Antibody variants against human collagen alpha-1(XVI)

The target is the human collagen alpha-1(XVI) chain, COL16A1: GFNLIHRLSLMKTSAIKKIRNPKGPLILRLGAAPVTQPTRRVFPRGLPEEFALVLTLLLKKHTHQKTWYLFQVTDANGYPQISLEVNSQERSLELRAQGQDGDFVSCIFPVPQLFDLRWHKLMLSVAGRVASVHVDCSSASSQPLGPRRPMRPVGHVFLGLDAEQGKPVSFDLQQVHIYCDP

The starting antibody Fv has heavy (HC) and light (LC) chains, each numbered sequentially: VH: QVQLVESGGGLVKPGGSLRLSCAASGFIFSNYWMHWIRQAPGKGLEWVSSILQANEWTRYADSVKGRFTISRDNAKSSLYLQMNSLRAEDTAVYYCARTFSGKYPFDYWGQGTLVTVSS VL: DIQMTQSPSSLSASVGDRVTITCQASQDISNYLNWYQQKPGKAPKLLILAASNLHTGVPSRFSGSGSGTDFTFTISGLQPEDIATYYCQQYDDLPYTFGGGTKVEIK

This is the structural model for those sequences.
């Protein structure tokens, strides 16, 4: 697996506030600084074709009127190879990835439960031609995903990026991992 | 192939209204932010309006606020610009264009449709 | 609003010449600057994004550089098909704004 807290150097970024939690994991307060690293340093062979992205996060009230990338890997020209976008107006997650034919392929997942100002565990799974989302103990929401262009170790990885302004988005984080399947 | 085709331009008197349309094909329309950019005859380019993934998320140049309304119908892959209270200075070729999102270039443009506002 | 001052407004050069166009922003826009080519009667076409990155399929004789407030666009060996008006455009903040354009002609 890939611990993105380490791979994105979150513990070494002084502008990111670390909040001691005596009853649980350390809380990382994002939003004060960009969270980004070159893809080759995070995923030397590119993001795996099949993976699970797991986050333990708290969305804040001021993000409710925003569209923003929770997770994004770009290509050399700055276009997303893959992105997981929070659409706060629709209270949904939008997964977009470059398709084999040059267009983006996409899925949309309703997640109104993420917007209650409480901690949630979110899991996105991408396997074959299916993407699935779980929030906490809920049943998976699964959607078909078209054929994708292979992931390349180019561009940058971002966590918490405002899609309109390109600035860091404030939210709290305890966990962010990528798990691979062989 | 990506195509954007504008229509609805024409001659209109000051104070009149027009509705422009932009038909999109060759890409998944709902994934893209859409924009109107205009160019007065013999002049440079001016951004007019943008719409994000939803009709609630619209942005306007100050010169058109309160007079123009941008909208989209994702099921029909169509973008619209309702232009009211038209003025002579609104005379221009109107282009539709797309971006992936806010920090991306206008990577494809339509051919434009001419709007002429004249007595 | 971010003002984009583009110069020169026009130029005339010979085939094979190096052509340079500049664009200055009224505030720091990082690298959020695009260059477009517009041939007479046609829509603009994207050439360069993020100040220096060639868009797919654009000939390598086109290049861009700069960051912050000062940006440069270069054609390293002017060709007859490069007759056009060139525009810079910032996309750091709304309203998106364009330079005034540079009309490039062959002597």
């Amino acid at each position: 697996g890939f611990n993105l807290i380490h791979r994105l150097s979150l513990m070494k970024t002084s502008a990111i506030k670390k909040i001691r939690n005596p009853k649980g994991p350390l809380i990382l307060r994002l939003g004060a600084a960009p969270v980004t690293q070159p893809t080759r340093r995070v995923f030397p062979r590119g993001l795996p074709e099949e993976f699970a992205l797991v986050l333990t996060l708290l969305l804040k009230k001021h993000t409710h009127q925003k569209t923003w990338y929770l997770f994004q890997v770009t290509d050399a020209n700055g276009y997303p190879q893959i992105s997981l976008e929070v659409n706060s107006q629709e209270r949904s997650l939008e997964l977009r990835a470059q398709g084999q034919d040059g267009d983006f392929v996409s899925c949309i997942f309703p997640v109104p439960q993420l917007f209650d100002l409480r901690w949630h565990k979110l899991m996105l799974s991408v396997a074959g031609r299916v993407a699935s989302v779980h929030v906490d103990c809920s049943s998976a929401s699964s959607q078909p995903l078209g054929p994708r262009r292979p992931m390349r170790p180019v561009g940058h990885v971002f966590l918490g990026l405002d899609a309109e302004q390109g600035k860091p988005v404030s939210f709290d984080l305890q966990q962010v991992h990528i798990y691979c399947d062989p | 192939q990506v195509q954007l085709v504008e229509s609805g331009g024409g001659l209109v008197k000051p104070g009149g209204s027009l509705r422009l349309s932009c038909a999109a094909s060759g890409f998944i329309f709902s994934n893209y932010w859409m924009h109107w950019i205009r160019q007065a005859p013999g002049k440079g380019l001016e951004w007019v309006s943008s719409i994000l993934q939803a009709n609630e998320w619209t942005r306007y140049a100050d010169s058109v606020k309160g007079r123009f309304t941008i909208s989209r119908d994702n099921a029909k892959s169509s973008l619209y610009l309702q232009m009211n209270s038209l003025r002579a200075e609104d005379t221009a070729v109107y282009y539709c264009a797309r971006t992936f999102s806010g920090k991306y270039p206008f990577d494809y443009w339509g051919q434009g449709t001419l709007v002429t506002v004249s007595s | 609003d971010i003002q984009m001052t583009q110069s020169p407004s026009s130029l005339s050069a010979s085939v094979g010449d190096r052509v340079t166009i500049t664009c200055q922003a009224s505030q720091d826009i990082s690298n959020y600057l695009n260059w477009y080519q517009q041939k007479p009667g046609k829509a603009p076409k994207l050439l360069i994004l993020a100040a220096s990155n060639l868009h797919t399929g654009v000939p390598s004789r086109f290049s861009g550089s700069g960051s912050g407030t000062d940006f440069t666009f270069t054609i390293s060996g002017l060709q007859p098909e490069d007759i056009a008006t060139y525009y810079c455009q910032q996309y750091d903040d709304l309203p998106y704004t364009f330079g005034g354009g540079t009309k490039v002609e062959i002597k």

All structures and changes in binding are computed, and none has been measured.

Should HC serine 50 to phenylalanine be considered a gain-of-binding variant? No, the prediction is that it probably loses binding. HC Ser50 has no steady contact with the target, and the new ring only grazes target Glu164, offering the carboxylate no hydrogen bond. Nearby HC residues gain contacts with target Asp103 and Phe104, while HC Trp57 leaves target Thr67. The starting design remains the baseline.

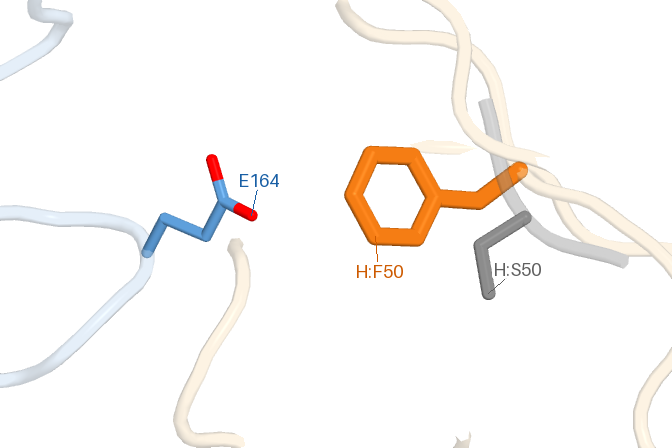
HC serine 50 to phenylalanine, with the old side chain gray, the new one orange and target Glu164 blue. The close-ups each come from a single predicted structure, whose polar contacts are dashed; the text goes by what most predictions agree on, which may be fewer bonds.

If HC serine 50 were changed to tryptophan, would you call the result a stronger or weaker binder? Far weaker, by prediction, so the mutation is dropped. The complex cannot be modelled reliably, leaving no contacts to interpret. The indole may simply be too bulky for this position.

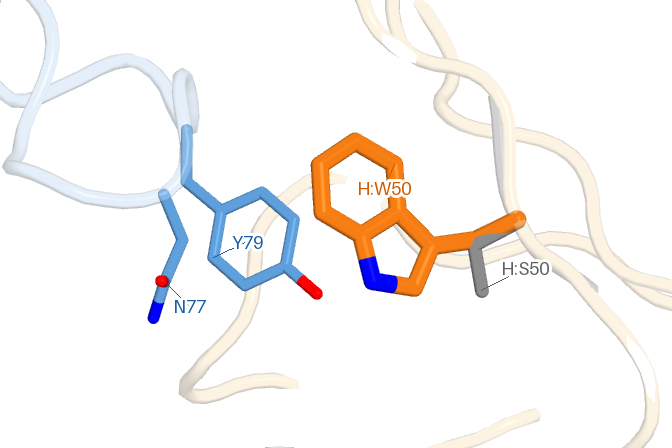
HC serine 50 to tryptophan, with the old binder overlaid on the new pose and target Asn77 and Tyr79 shown.

Does HC phenylalanine 27 to proline weaken or strengthen association with the target? It greatly weakens the predicted association, and the baseline stands. HC Phe27 only brushes target Asp103, so that contact is unlikely to explain the loss, and the variant has no dependable binding geometry. Proline restricts the backbone and removes an aromatic side chain, either of which could disturb CDR-H1.

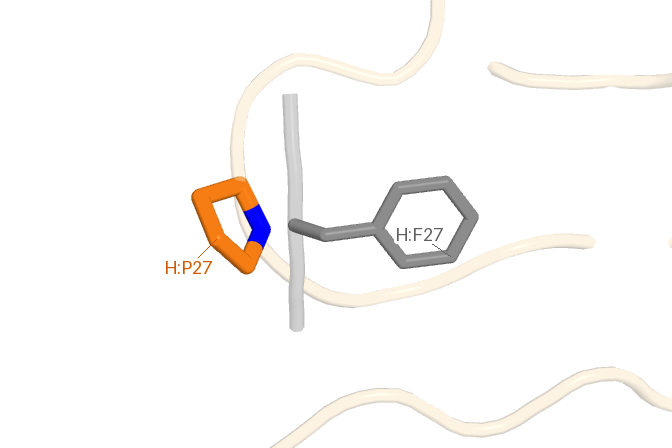
HC phenylalanine 27 to proline, with the old binder overlaid on the new pose and no target residue near enough to draw.

How does HC serine 50 to tyrosine affect recognition of the target? Predicted recognition improves greatly, and this variant becomes the baseline. Where serine has no lasting partner, tyrosine forms a hydrogen bond to target Glu164. The shifts elsewhere match those seen with phenylalanine, which points to the hydroxyl as the useful difference: the ring apparently holds a donor far enough out to meet the carboxylate.

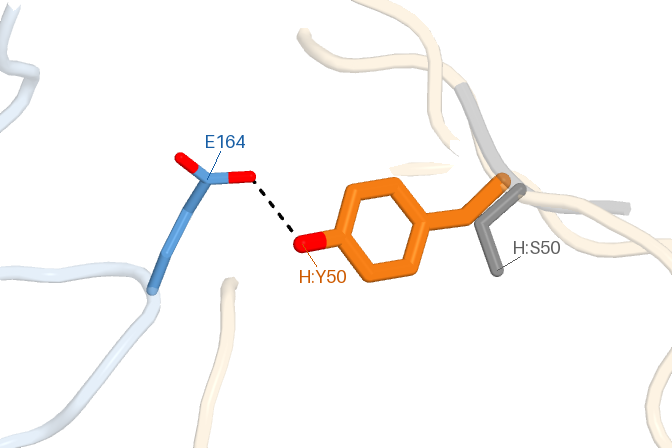
HC serine 50 to tyrosine, beside target Glu164.

Does LC leucine 49 to tryptophan enhance binding? Yes, it is predicted to, and it is carried forward. Leucine at this framework position rests against target Tyr79, whereas tryptophan also covers Asn77 and Gly78 in the same target loop. The broader packing seems to outweigh the loss of a hydrogen bond from HC Lys103 to the target Gln165 backbone and of contact between HC Pro105 and target Tyr79.

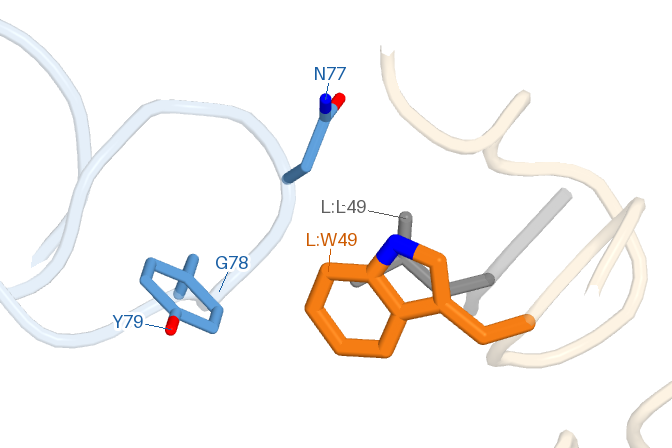
LC leucine 49 to tryptophan, with target Asn77, Gly78 and Tyr79.

Should HC alanine 54 to glutamate count as a gain-of-binding variant? No, the predicted effect is neutral, and the baseline is unchanged. Both side chains lie against target Glu90, and glutamate brings no complementary charge to that acid. HC Lys103 regains its bond to the target Gln165 backbone, without evident benefit.

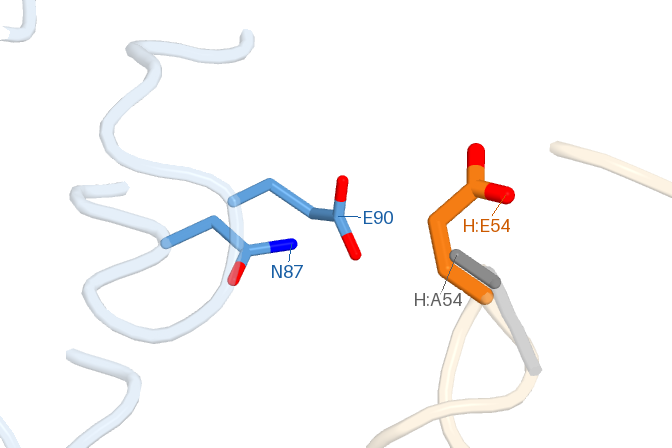
HC alanine 54 to glutamate, with target Asn87 and Glu90.

Would HC alanine 54 to glutamine give a stronger or weaker binder? Neither; computed binding is comparable, so alanine stays. The neutral amide keeps the contact with target Glu90 but adds no bond of its own. HC Trp57 trades target Glu164 for a hydrogen bond to target Asn87, and HC Trp33 loses touch with target Thr67.

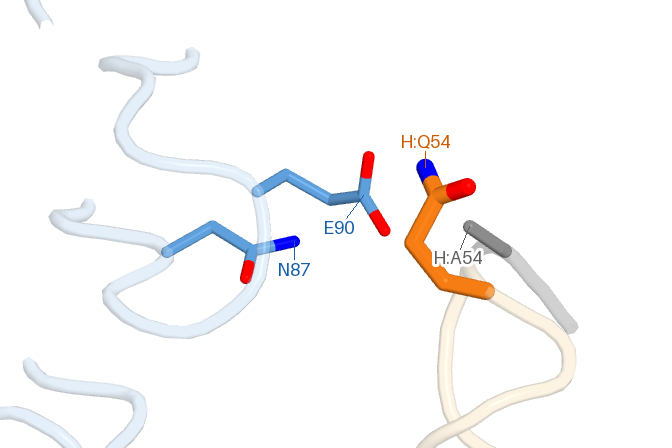
HC alanine 54 to glutamine, with target Asn87 and Glu90.

Does HC alanine 54 to arginine weaken or strengthen the association? It slightly strengthens the modelled association and joins the baseline. Arginine retains the packing against target Glu90 and adds salt bridges to target Glu90 and Glu94. Since glutamate and glutamine make little difference, positive charge probably matters more than added size. HC Asn31 and HC Trp33 lose packing against target Arg96 and Thr67, respectively, which may limit the gain.

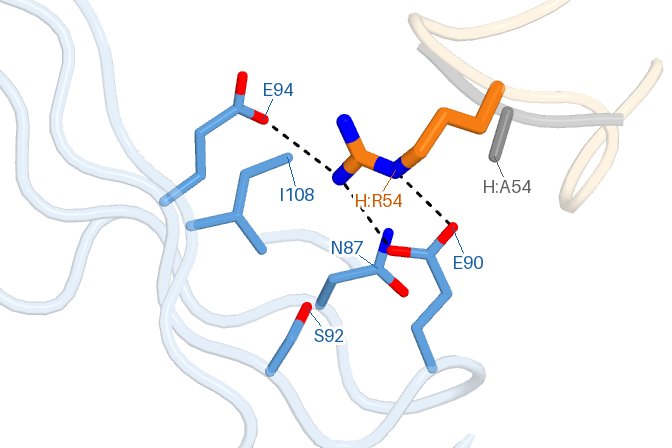
HC alanine 54 to arginine, among target Asn87, Glu90, Ser92, Glu94 and Ile108.

What do HC glutamate 56 to threonine and HC glycine 102 to phenylalanine together do to recognition? Predicted recognition is essentially the same, and neither is kept. Threonine removes a negative charge near target Glu90, preserves a hydrogen bond to target Asn87 and bonds through its backbone to target Gln89. Phenylalanine leans on target Glu164 but gives up glycine's backbone-to-backbone hydrogen bond with target Ala163. The effects may cancel, or both may be small; the pair cannot tell us which.

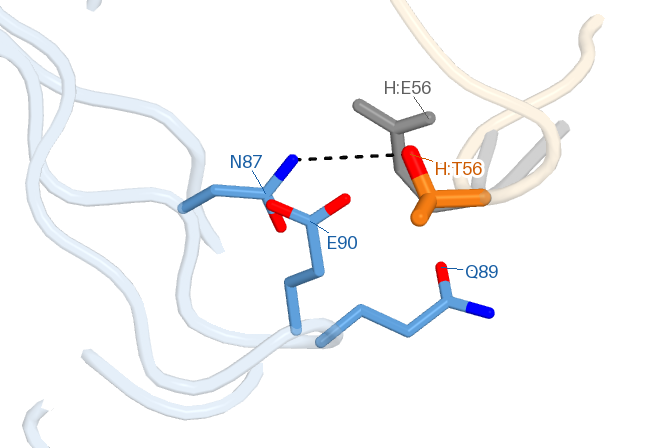
HC glutamate 56 to threonine, with target Asn87, Gln89 and Glu90.

Does combining HC tryptophan 33 to histidine with HC phenylalanine 100 to asparagine enhance binding? No, predicted binding falls sharply, and both are discarded. In the baseline, HC Trp33 lies against target Ala163 and Glu164, while HC Phe100 sits among target Tyr69, Pro80, Arg96 and Phe104. Smaller, more polar residues would plausibly forfeit much of that packing. However, the variant cannot be placed on the target with confidence, and neither mutation can be blamed alone.

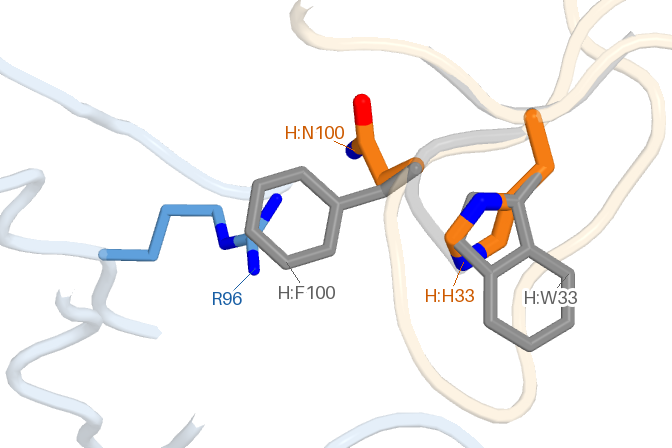
HC phenylalanine 100 to asparagine and HC tryptophan 33 to histidine, with the old binder overlaid on the new pose and target Arg96 shown.

Should HC isoleucine 28 to arginine plus HC glutamate 56 to alanine be considered a gain-of-binding variant? Yes, it is expected to gain binding, and both mutations enter the baseline. Arginine keeps isoleucine's packing and backbone hydrogen bond with target Asp103, adding salt bridges to target Asp101 and Asp103 and a hydrogen bond to the target Phe104 backbone. Alanine gives up the bond to target Asn87, but removes the like charge beside target Glu90 and bonds through its backbone to target Gln89. Both changes suit an acidic surface, though their separate contributions are unknown.

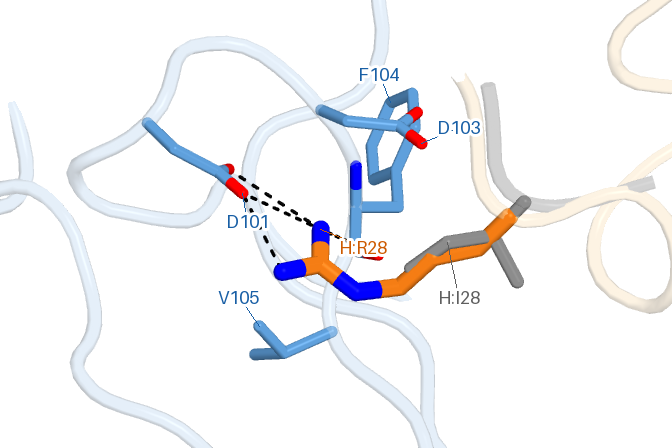
HC isoleucine 28 to arginine, with target Asp101, Asp103, Phe104 and Val105.

If HC asparagine 31 were changed to serine, would the binder be stronger or weaker? Neither, according to the prediction, so asparagine stays. Serine preserves the hydrogen bonds to target Arg96 and Ser106, but loses packing against target Arg96 and the bond to the target Phe104 backbone. New contacts from HC Tyr32 to target Phe104 and from HC Trp57 to target Glu164 may compensate.

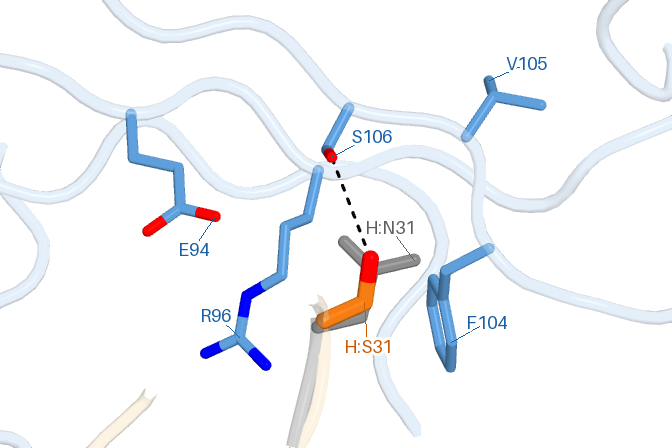
HC asparagine 31 to serine, with target Glu94, Arg96, Phe104, Val105 and Ser106.

Does HC glutamine 53 to histidine weaken or strengthen the association? It is predicted to do neither, and the baseline holds. Glutamine hydrogen-bonds to target Glu85 and Glu94; histidine keeps the latter bond and settles against target Arg96. HC Trp57 gains a bond to target Gln89, while HC Arg28 loses its salt bridge to target Asp103 and HC Asn31 loses some contacts. These exchanges appear to balance.

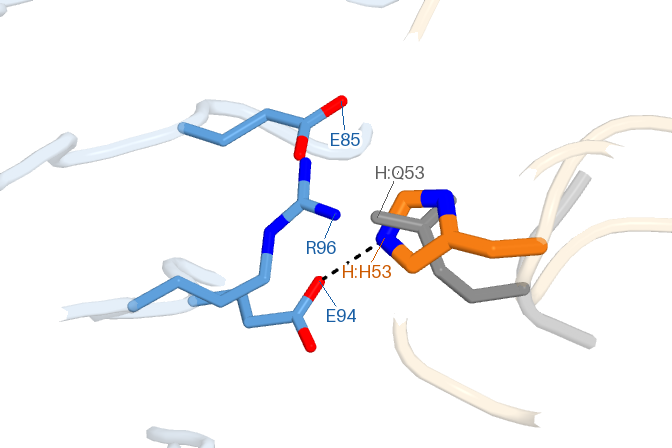
HC glutamine 53 to histidine, with target Glu85, Glu94 and Arg96.

How does HC tyrosine 32 to histidine affect recognition? Modelled recognition looks much the same, and the mutation is not retained. Tyrosine's hydrogen bond to target Asp103 gives way to glancing contact with target Asp103 and Phe104. That bond may matter little, or a new one from HC Lys103 to the target Gln165 backbone may offset its loss.

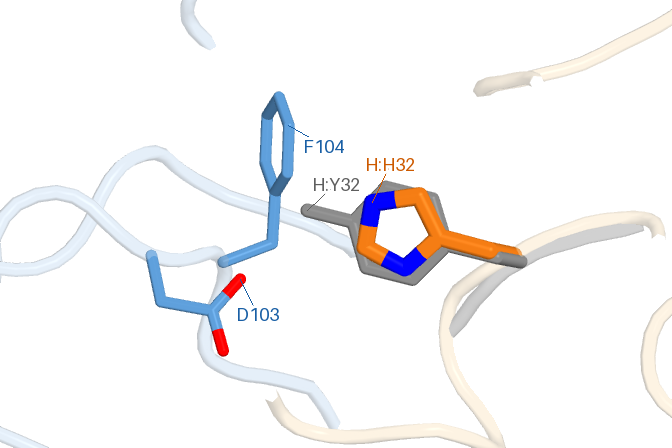
HC tyrosine 32 to histidine, with target Asp103 and Phe104.

The best design carries HC Arg28, Tyr50, Arg54 and Ala56 together with LC Trp49. Its interface is confidently modelled, and it is predicted to bind far better than the start.

Its sequence is: VH: QVQLVESGGGLVKPGGSLRLSCAASGFRFSNYWMHWIRQAPGKGLEWVSYILQRNAWTRYADSVKGRFTISRDNAKSSLYLQMNSLRAEDTAVYYCARTFSGKYPFDYWGQGTLVTVSS VL: DIQMTQSPSSLSASVGDRVTITCQASQDISNYLNWYQQKPGKAPKLLIWAASNLHTGVPSRFSGSGSGTDFTFTISGLQPEDIATYYCQQYDDLPYTFGGGTKVEIK

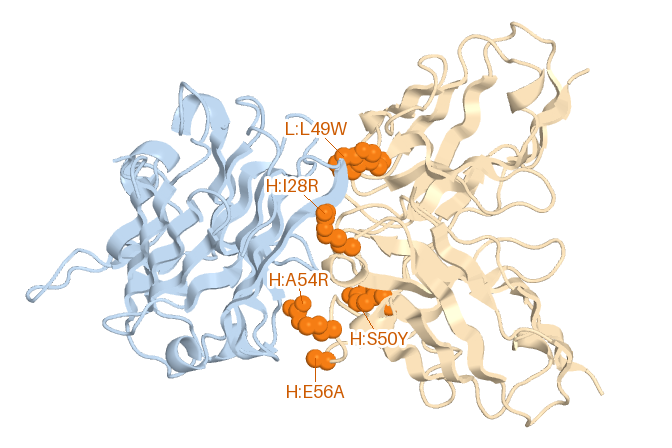
The whole final complex, with the target pale blue, the binder pale orange and side chains that differ from the start as orange spheres.

The predictions favor meeting this target's acidic residues with donors and positive charge. The clearest preference is tyrosine at HC 50, whose hydroxyl reaches target Glu164. Arginine at HC 54 helps slightly near target Glu90 and Glu94. Arginine at HC 28, facing target Asp101 and Asp103, is favored in combination with an uncharged alanine at HC 56.

They also favor broad aromatic packing: tryptophan at LC 49 against target residues 77 to 79, with HC Trp33 and HC Phe100 retained. HC positions 31, 32 and 53 tolerate the polar replacements tried, without gaining from them. The changes to avoid are proline at HC 27, tryptophan and probably phenylalanine at HC 50, and replacing HC Trp33 and HC Phe100 together with smaller polar residues.